Scientist: How does a nanobody grip a largely helical surface where methionine, isoleucine and valine lie among charges of both signs? The target is a CARD domain-containing protein from the sponge Amphimedon queenslandica.

Its sequence: MSLSDPVNINRSPPTAPFPPTQNSTFRGDIAHKAMTECTGMIKDYGIDNIHFLVDKLLEHKIISERKKKEITDGYTRQTAGERMDELLHIISSSIKMDGEVFGIFIDILREEGTRVTNALAGKLMEKYKE

The starting nanobody: QVQLQESGGGLVQAGGSLRLSCAASGRTSSLYGMGWFRQAPGKEREFVATIVGRYGNTYYTDSVKGRFTISRDNAKNTVYLQMNSLKPDDTAVYYCAAADWTLDSASDLDNYDYWGQGTQVTVSS

A model of the two together, with the target as the first chain:
């Protein structure tokens, strides 16, 4: 079982909402710290790519349609930077609650596969392992 | 698409214990997490505990930490709340809640997509 596996909870056994409790590959508290330490890089990427990022997060069930609307359709005066701050807070909070979300975020970056997103994914993993 | 049925409520003396159950039915394979909220007369519905994700991470409101334990049984699509050292302040209707999506907050009611009808817990002095 791998966090890089694109499968979602729909592959879980039909008898329960979740598999039996086991240790996560990523600890949420450590992953949250890694996200915090990379805030600048994540924000710089997200400002120009926020709609793509929001759509991928929705696809992976990290954010709901309601959250997507709050980020992209918010009040008339939000800047791109403010929208990204809000999104980053949502993602980081979800990661703190469940370290597997960090692995999904890494997978999203590597799925895009650009020089920038691969560098960001690498930096996040570097900070996680420190 | 998901129905939640609570059971296990009742009347208990202070210091006693109860175990609540919440059975999920319907399209349960899409669920990310399940939890418990409670509402005392004249108060707003408040977060108690939730269990989320593949590995079953758990979260509790401060007033129940060390006394309540949330757990799940994947074979039965059921979540449990073991309530020990009960206090009169724990008196409330307890509601099961379930979410399709990852949670950025355990306590935000708007993050939960499905709700049960509630089960009364009454703790007497």
């Amino acid at each position: 079982m791998s966090l890089s596996d694109p499968v979602n909870i729909n592959r879980s056994p039909p008898t329960a909402p979740f598999p039996p409790t086991q240790n996560s590959t990523f600890r949420g508290d450590i992953a949250h710290k890694a996200m915090t330490e990379c805030t600048g890089m994540i924000k710089d990427y997200g400002i120009d790519n926020i709609h793509f990022l929001v759509d991928k997060l929705l696809e992976h069930k990290i954010i709901s349609e309601r959250k997507k609307k709050e980020i992209t359709d918010g009040y008339t005066r939000q800047t791109a930077g403010e929208r990204m701050d809000e999104l980053l807070h949502i993602i980081s909070s979800s990661i703190k609650m469940d370290g597997e979300v960090f692995g999904i975020f890494i997978d999203i970056l590597r799925e895009e596969g650009t020089r920038v997103t691969n560098a960001l994914a690498g930096k996040l993993m570097e900070k996680y392992k420190e | 698409q998901v129905q939640l049925q609570e059971s296990g409520g009742g009347l208990v003396q202070a210091g006693g214990s109860l175990r609540l159950s919440c059975a999920a039915s319907g399209r349960t394979s899409s669920l990310y997490g399940m939890g418990w909220f409670r509402q005392a007369p004249g108060k707003e519905r408040e977060f108690v505990a939730t269990i989320v994700g593949r590995y079953g991470n758990t979260y509790y409101t401060d007033s129940v930490k060390g006394r309540f334990t949330i757990s799940r049984d994947n074979a039965k699509n059921t979540v449990y709340l073991q309530m020990n050292s009960l206090k009169p302040d724990d008196t409330a209707v307890y509601y099961c809640a379930a979410a399709d999506w990852t949670l950025d907050s355990a306590s935000d009611l708007d993050n939960y997509d499905y709700w049960g009808q509630g089960t009364q817990v009454t703790v007497s002095s």

Colleague: It has to cover nonpolar side chains without stranding polar groups. All structures and outcomes here are computed; none is measured. Numbering is sequential along each chain, not an antibody scheme. Substitutions are always in the binder, and each variant builds on the best design so far, the template.

Scientist: Binder Asp104 forms a salt bridge with target Lys67 and rests on Ile90, while Asn111 hydrogen-bonds to target Arg66. Predict the direction in which Asp104Ser with Asn111Arg shifts affinity.

Colleague: Downward; affinity likely drops. Ser104 only grazes the target, and Arg111 finds no steady partner. Losing two polar links beside a basic patch probably costs more than the shifted pose gains elsewhere. The starting design remains the template.

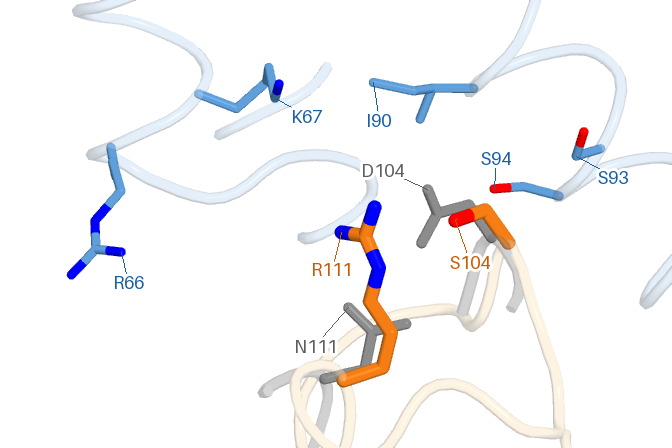
Asp104Ser and Asn111Arg near target Arg66, Lys67 and Ile90, with old side chains gray, new ones orange and target residues blue. Only one of the repeated predictions is pictured each time, with dashes for its possible hydrogen bonds; a bond that most other predictions lack is treated as absent in the text.

Scientist: In CDR2, Gly53 brushes target Asp98, and Asn57 hydrogen-bonds to the backbone of target Met97. Is Gly53Tyr with Asn57Leu likely to make the binder stickier?

Colleague: No, likely far less sticky, so both are dropped. The prediction cannot place the binder reliably, leaving no new contacts to interpret. A ring may not fit where glycine sits, but that is conjecture.

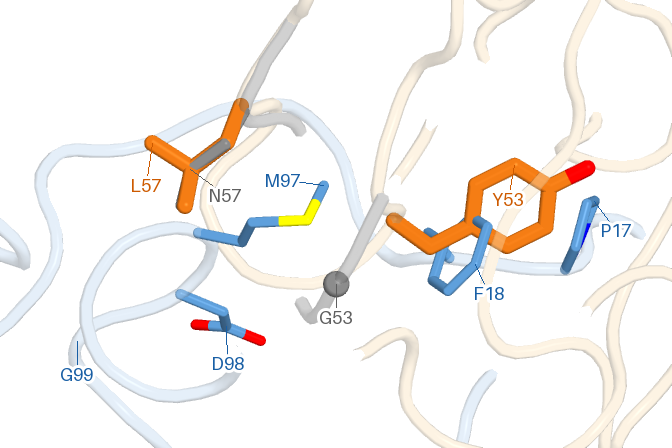
Gly53Tyr and Asn57Leu, laid onto the template's pose, near target Phe18, Met97 and Asp98.

Scientist: Binder Tyr55 lies against target Gln22, Asn23, Ser24 and Glu100, and Asn57 still has its backbone partner. Any binding penalty from Tyr55Arg with Asn57Met?

Colleague: None; it's a predicted bonus, and both enter the template. In a shifted pose, Arg55 forms salt bridges with target Asp98 and Glu100 and hydrogen-bonds to the Phe26 backbone. Met57 merely skims target Met97. A positive side chain plausibly suits this acidic patch, though neither substitution is tested alone.

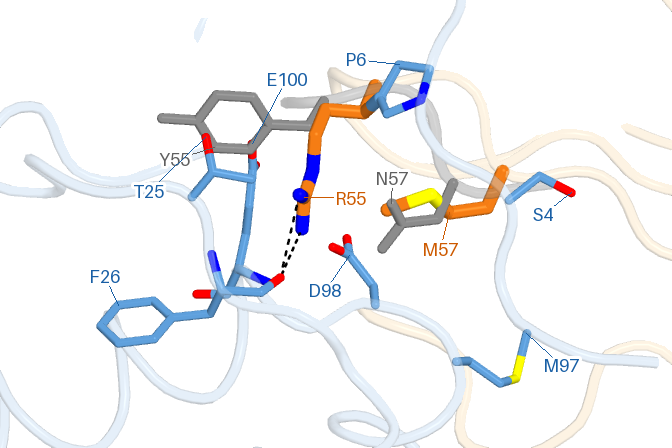
Tyr55Arg and Asn57Met near target Phe26, Met97, Asp98 and Glu100.

Scientist: In CDR3, Trp101 covers target Lys61, Ile63, Ser64 and Lys67. Which way does Trp101His shift affinity?

Colleague: Upward; affinity likely rises, and His101 is kept. It touches only target Lys61 and Ser64, and the binder shifts, giving up packing against target Phe18 and Glu100. Those losses don't explain a gain. Perhaps a smaller, more polar ring settles more easily on this polar stretch.

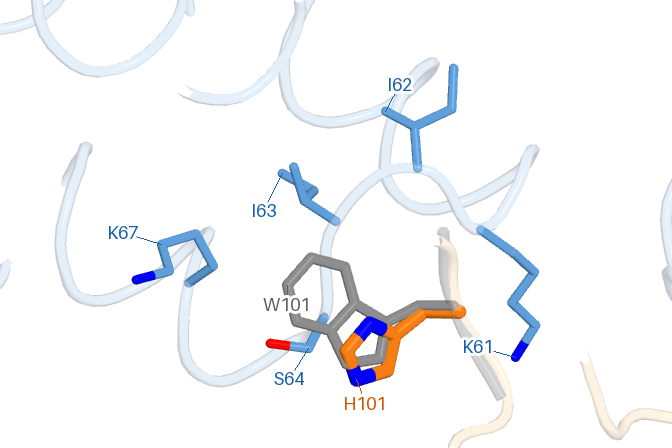
Trp101His near target Lys61, Ile63, Ser64 and Lys67.

Scientist: Binder Thr102 pairs backbone to backbone with target Lys61, hydrogen-bonds to the Ile62 backbone and nestles against Ile62 and Val101. Gly53 sits at the edge of target Asp98. Is Gly53Ala with Thr102Leu likely to make the binder stickier?

Colleague: No, likely much less sticky, and the template stands. No trustworthy arrangement of the complex emerges. Leucine may be too long here, or position 53 may need glycine; this pair cannot separate the two.

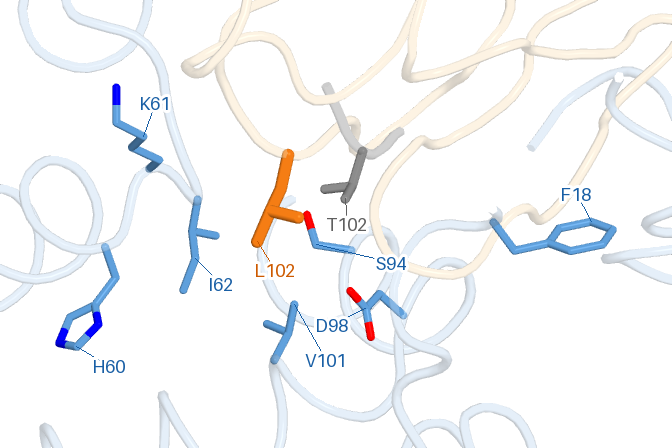
Thr102Leu near target Lys61, Ile62 and Val101.

Scientist: Thr102 keeps those contacts, and binder Asp110 hydrogen-bonds through its backbone to target Arg66. Any binding penalty from Thr102Ile with Asp110Glu?

Colleague: Yes, a large predicted penalty, so neither stays. Glu110 preserves the backbone bond. Ile102 still pairs with target Lys61 and touches Ile62 and Val101, but the hydrogen bond to Ile62 goes. The pose also moves, breaking Arg55's bond to target Phe26. Extra bulk at 102 may push the binder out of place.

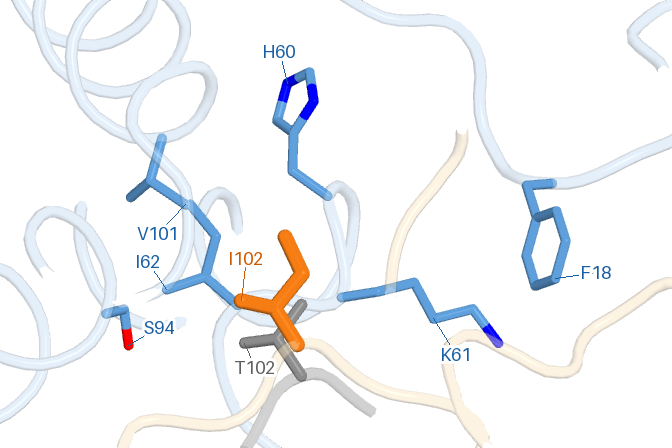
Thr102Ile near target Lys61, Ile62, Ser94 and Val101.

Scientist: Gly33 in CDR1 has no steady target contact, while Thr102 sits against target Ile62 and Val101. Predict how Gly33Ala with Thr102Val shifts affinity.

Colleague: Upward; affinity likely rises, and both are carried forward. Val102 gives up the hydroxyl's bond but keeps the backbone pairing and fits among target Lys61, Ile62, Ser94 and Val101. Binder Asp104 regains its salt bridge to target Lys67, which the preceding template lacks. Valine has threonine's shape, so it probably adds nonpolar surface without crowding. Ala33 still makes no steady contact, but could help indirectly.

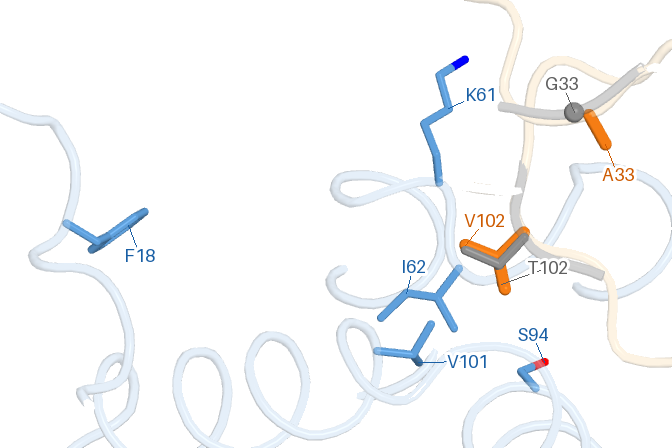
Thr102Val and Gly33Ala, with target Lys61, Ile62, Ser94 and Val101.

Scientist: Binder Arg55 now holds target Asp98 and the Phe26 backbone, while binder Asp100 hardly reaches target Lys61. Is Arg55Ile with Asp100Gln likely to make the binder stickier?

Colleague: No, likely less sticky, and the pair is set aside. Ile55 only brushes target Ala16 and Phe18, and Gln100 stays marginal. Isoleucine can supply neither arginine's charge nor its hydrogen bonds, which seems the likelier cause.

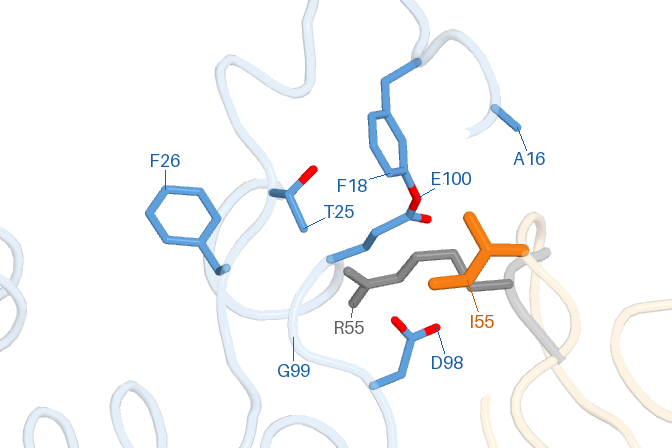
Arg55Ile near target Ala16, Phe18, Phe26 and Asp98.

Scientist: In this template, Asp110 makes only glancing contact with target Arg66. Any binding penalty from Asp110Tyr?

Colleague: None predicted, and no bonus either, so Asp110 stays. The pose shifts, but Tyr110 meets target Arg66 just as lightly. This position appears to lie at the rim, where neither an acid nor a ring adds much.

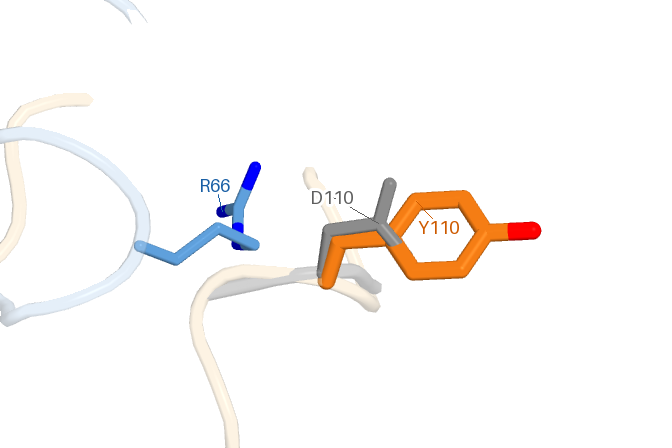
Asp110Tyr beside target Arg66.

Scientist: Tyr32 in CDR1 hydrogen-bonds to target Asp98, and Val52 in CDR2 grazes target Met97. In which direction does Tyr32Ala with Val52Thr move affinity?

Colleague: Downward; affinity likely drops sharply, and the template is unchanged. Ala32 loses steady contact, while Thr52 still just skims target Met97. The binder moves, and Asp104 loses its salt bridge. Tyrosine's long reach to the acid may help hold the whole pose, although Thr52 could share the blame.

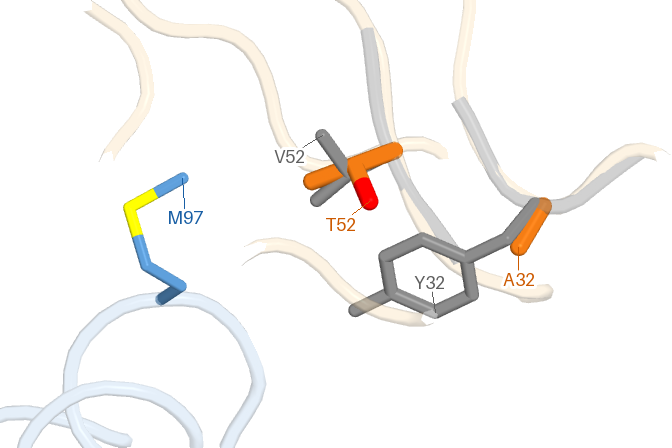
Tyr32Ala and Val52Thr with target Met97, the template laid onto the variant's pose.

Scientist: Binder Leu103 leans on target Met97, and Arg55 links target Asp98 and Phe26. Is Arg55Thr with Leu103Asn likely to make the binder stickier?

Colleague: No, likely far less sticky, so neither is kept. Thr55 lies against target Gln22 and Ser24, and Asn103 makes hydrogen bonds with target Ile62, Ser64 and Ser94. Yet the salt bridges from binder positions 55 and 104 vanish, along with leucine's packing. New hydrogen bonds largely replace bonds to water, so they probably cannot repay those losses.

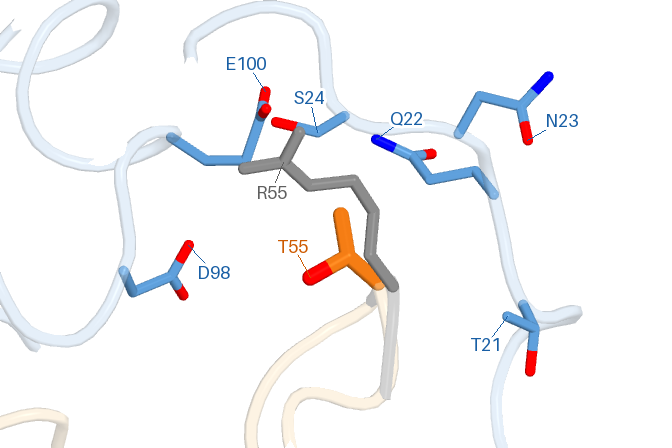
Arg55Thr near target Gln22, Ser24 and Asp98, the template laid onto the variant's pose.

Scientist: Binder Asp104 engages target Lys67 and Ile90, and Asp110 sits lightly by target Arg66. Any binding penalty from Asp104Tyr with Asp110Ser?

Colleague: Yes, a predicted penalty, and both aspartates stay. Tyr104 lies along target Lys67 and Ile90, and Ser110 bonds through its backbone to target Arg66. The charge pair at 104 is gone, however, as is Arg55's with target Asp98. Packing seems an incomplete replacement for them.

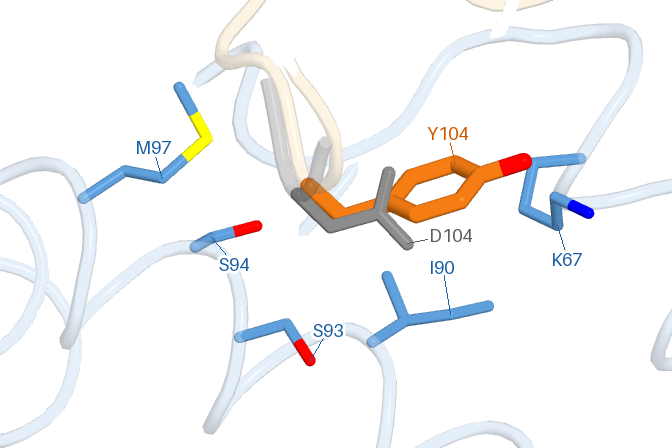
Asp104Tyr near target Lys67 and Ile90, the template laid onto the variant's pose.

Scientist: Asp104Gly removes the side chain that meets target Lys67 and Ile90. Predict the direction in which it shifts affinity.

Colleague: Downward; affinity likely falls steeply, so Asp104 remains. Gly104 only brushes target Ser93, Ser94 and Met97, and in the altered pose Arg55 loses its salt bridge too. This single substitution shows that the position matters in the predictions. Glycine offers neither charge nor packing, and may also loosen CDR3.

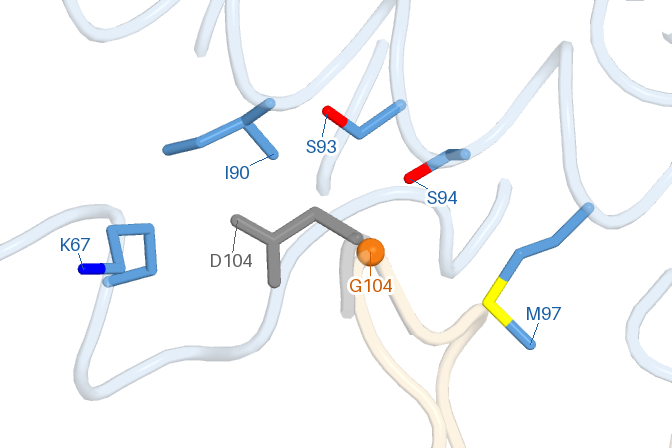
Asp104Gly near target Lys67, Ile90, Ser93, Ser94 and Met97.

Scientist: Binder Met57 skims target Met97, and His101 rests on target Lys61 and Ser64. Is restoring the starting residues, Met57Asn with His101Trp, likely to make the binder stickier?

Colleague: No, likely much less sticky, and the template holds. Asn57 recovers its bond to the backbone of target Met97, and Trp101 spreads over target Lys61 through Ser64 and onto Lys67. The added contacts don't explain the loss. It does agree with the earlier preference for histidine, so the larger ring may impose a poorer pose.

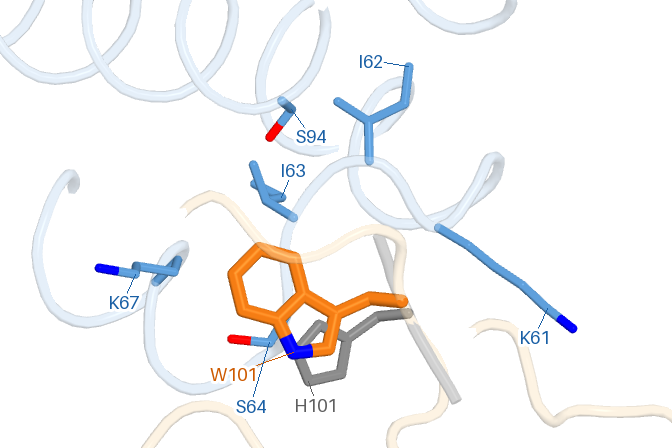
His101Trp near target Lys61, Ile62, Ile63, Ser64 and Lys67.

Scientist: Tyr59 in CDR2 presses against target Met97 and hydrogen-bonds to its backbone, while Ser105 in CDR3 just reaches the same methionine. Any binding penalty from Tyr59Val with Ser105Asn?

Colleague: Yes, a heavy predicted penalty, and both are discarded. Val59 has no steady target contact, and Asn105 remains peripheral. Valine is short and lacks a hydroxyl, so the likely cause is losing both of tyrosine's roles, though the pair doesn't isolate it.

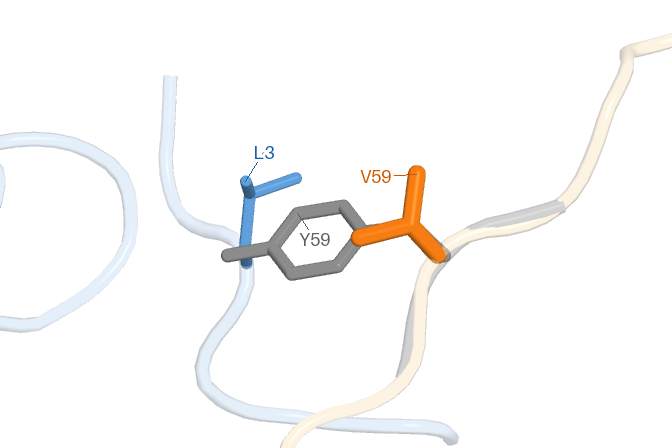
Tyr59Val with target Leu3, the template laid onto the variant's pose.

Scientist: Binder Val102 sits among target Lys61, Ile62, Ser94 and Val101, and binder Asp100 grazes that lysine. Which way does Asp100Glu with Val102Ile shift affinity?

Colleague: Downward; affinity likely drops a long way, so neither is adopted. The new glutamate still hardly reaches target Lys61. Ile102 keeps the backbone pairing but loses target Ser94, and Asp104's salt bridge breaks as the pose moves. Every variant with leucine or isoleucine at 102 fares badly, suggesting a size limit, although each carries a second substitution.

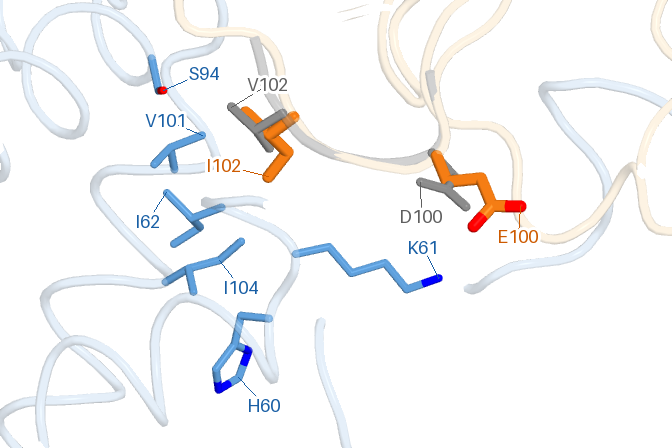
Val102Ile and Asp100Glu near target Lys61, Ile62, Ser94 and Val101.

Scientist: Asp104 still bridges to target Lys67 and touches Ile90. Is Asp104Tyr on its own likely to make the binder stickier?

Colleague: No, likely less sticky, and the aspartate stays. Tyr104 contacts both target residues but cannot form the salt bridge, and Val102 loses its packing against target Lys61. The predicted loss is smaller than with glycine, suggesting that having a side chain helps, while a negative one suits the lysine best.

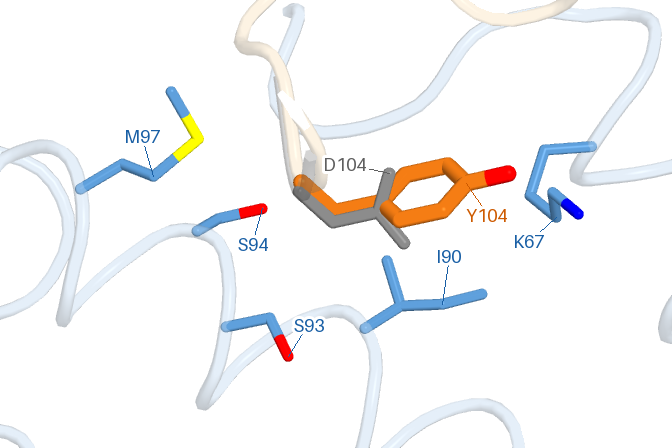
Asp104Tyr near target Lys67, Ile90 and Met97, the template laid onto the variant's pose.

Scientist: Which design comes out best overall?

Colleague: The one carrying Gly33Ala, Tyr55Arg, Asn57Met, Trp101His and Thr102Val. It is predicted to bind far better than the start, with a confidently modelled interface.

Its sequence: QVQLQESGGGLVQAGGSLRLSCAASGRTSSLYAMGWFRQAPGKEREFVATIVGRRGMTYYTDSVKGRFTISRDNAKNTVYLQMNSLKPDDTAVYYCAAADHVLDSASDLDNYDYWGQGTQVTVSS

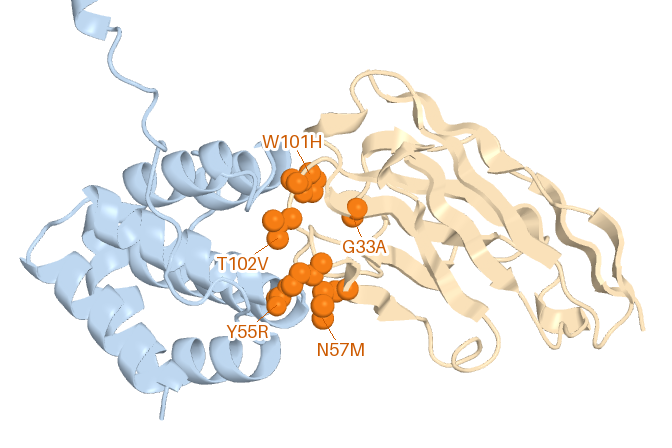
The whole final complex, with the target pale blue, the binder pale orange and side chains that differ from the start as orange spheres.

Scientist: So what does this target want from a binder?

Colleague: The predictions favor matched charges around snug nonpolar packing. In CDR2, Arg54 pairs with target Glu100, and Arg55 with target Asp98 and the Phe26 backbone. In CDR3, Asp104 answers target Lys67. Binder Tyr32 supplies a hydrogen bond to target Asp98, while Tyr59 and Leu103 cover target Met97, the tyrosine also bonding to its backbone.

Along target Lys61 to Ser64, they favor modest size: histidine at binder position 101, and valine at 102 with its backbone paired to the target's. Position 110 appears tolerant. They disfavor tryptophan at 101 and losing the acid at 104. On the less certain evidence of paired substitutions, they also argue against enlarging Gly53 or Val102, shortening either tyrosine, or replacing Arg55 or Leu103, even when new contacts appear in exchange.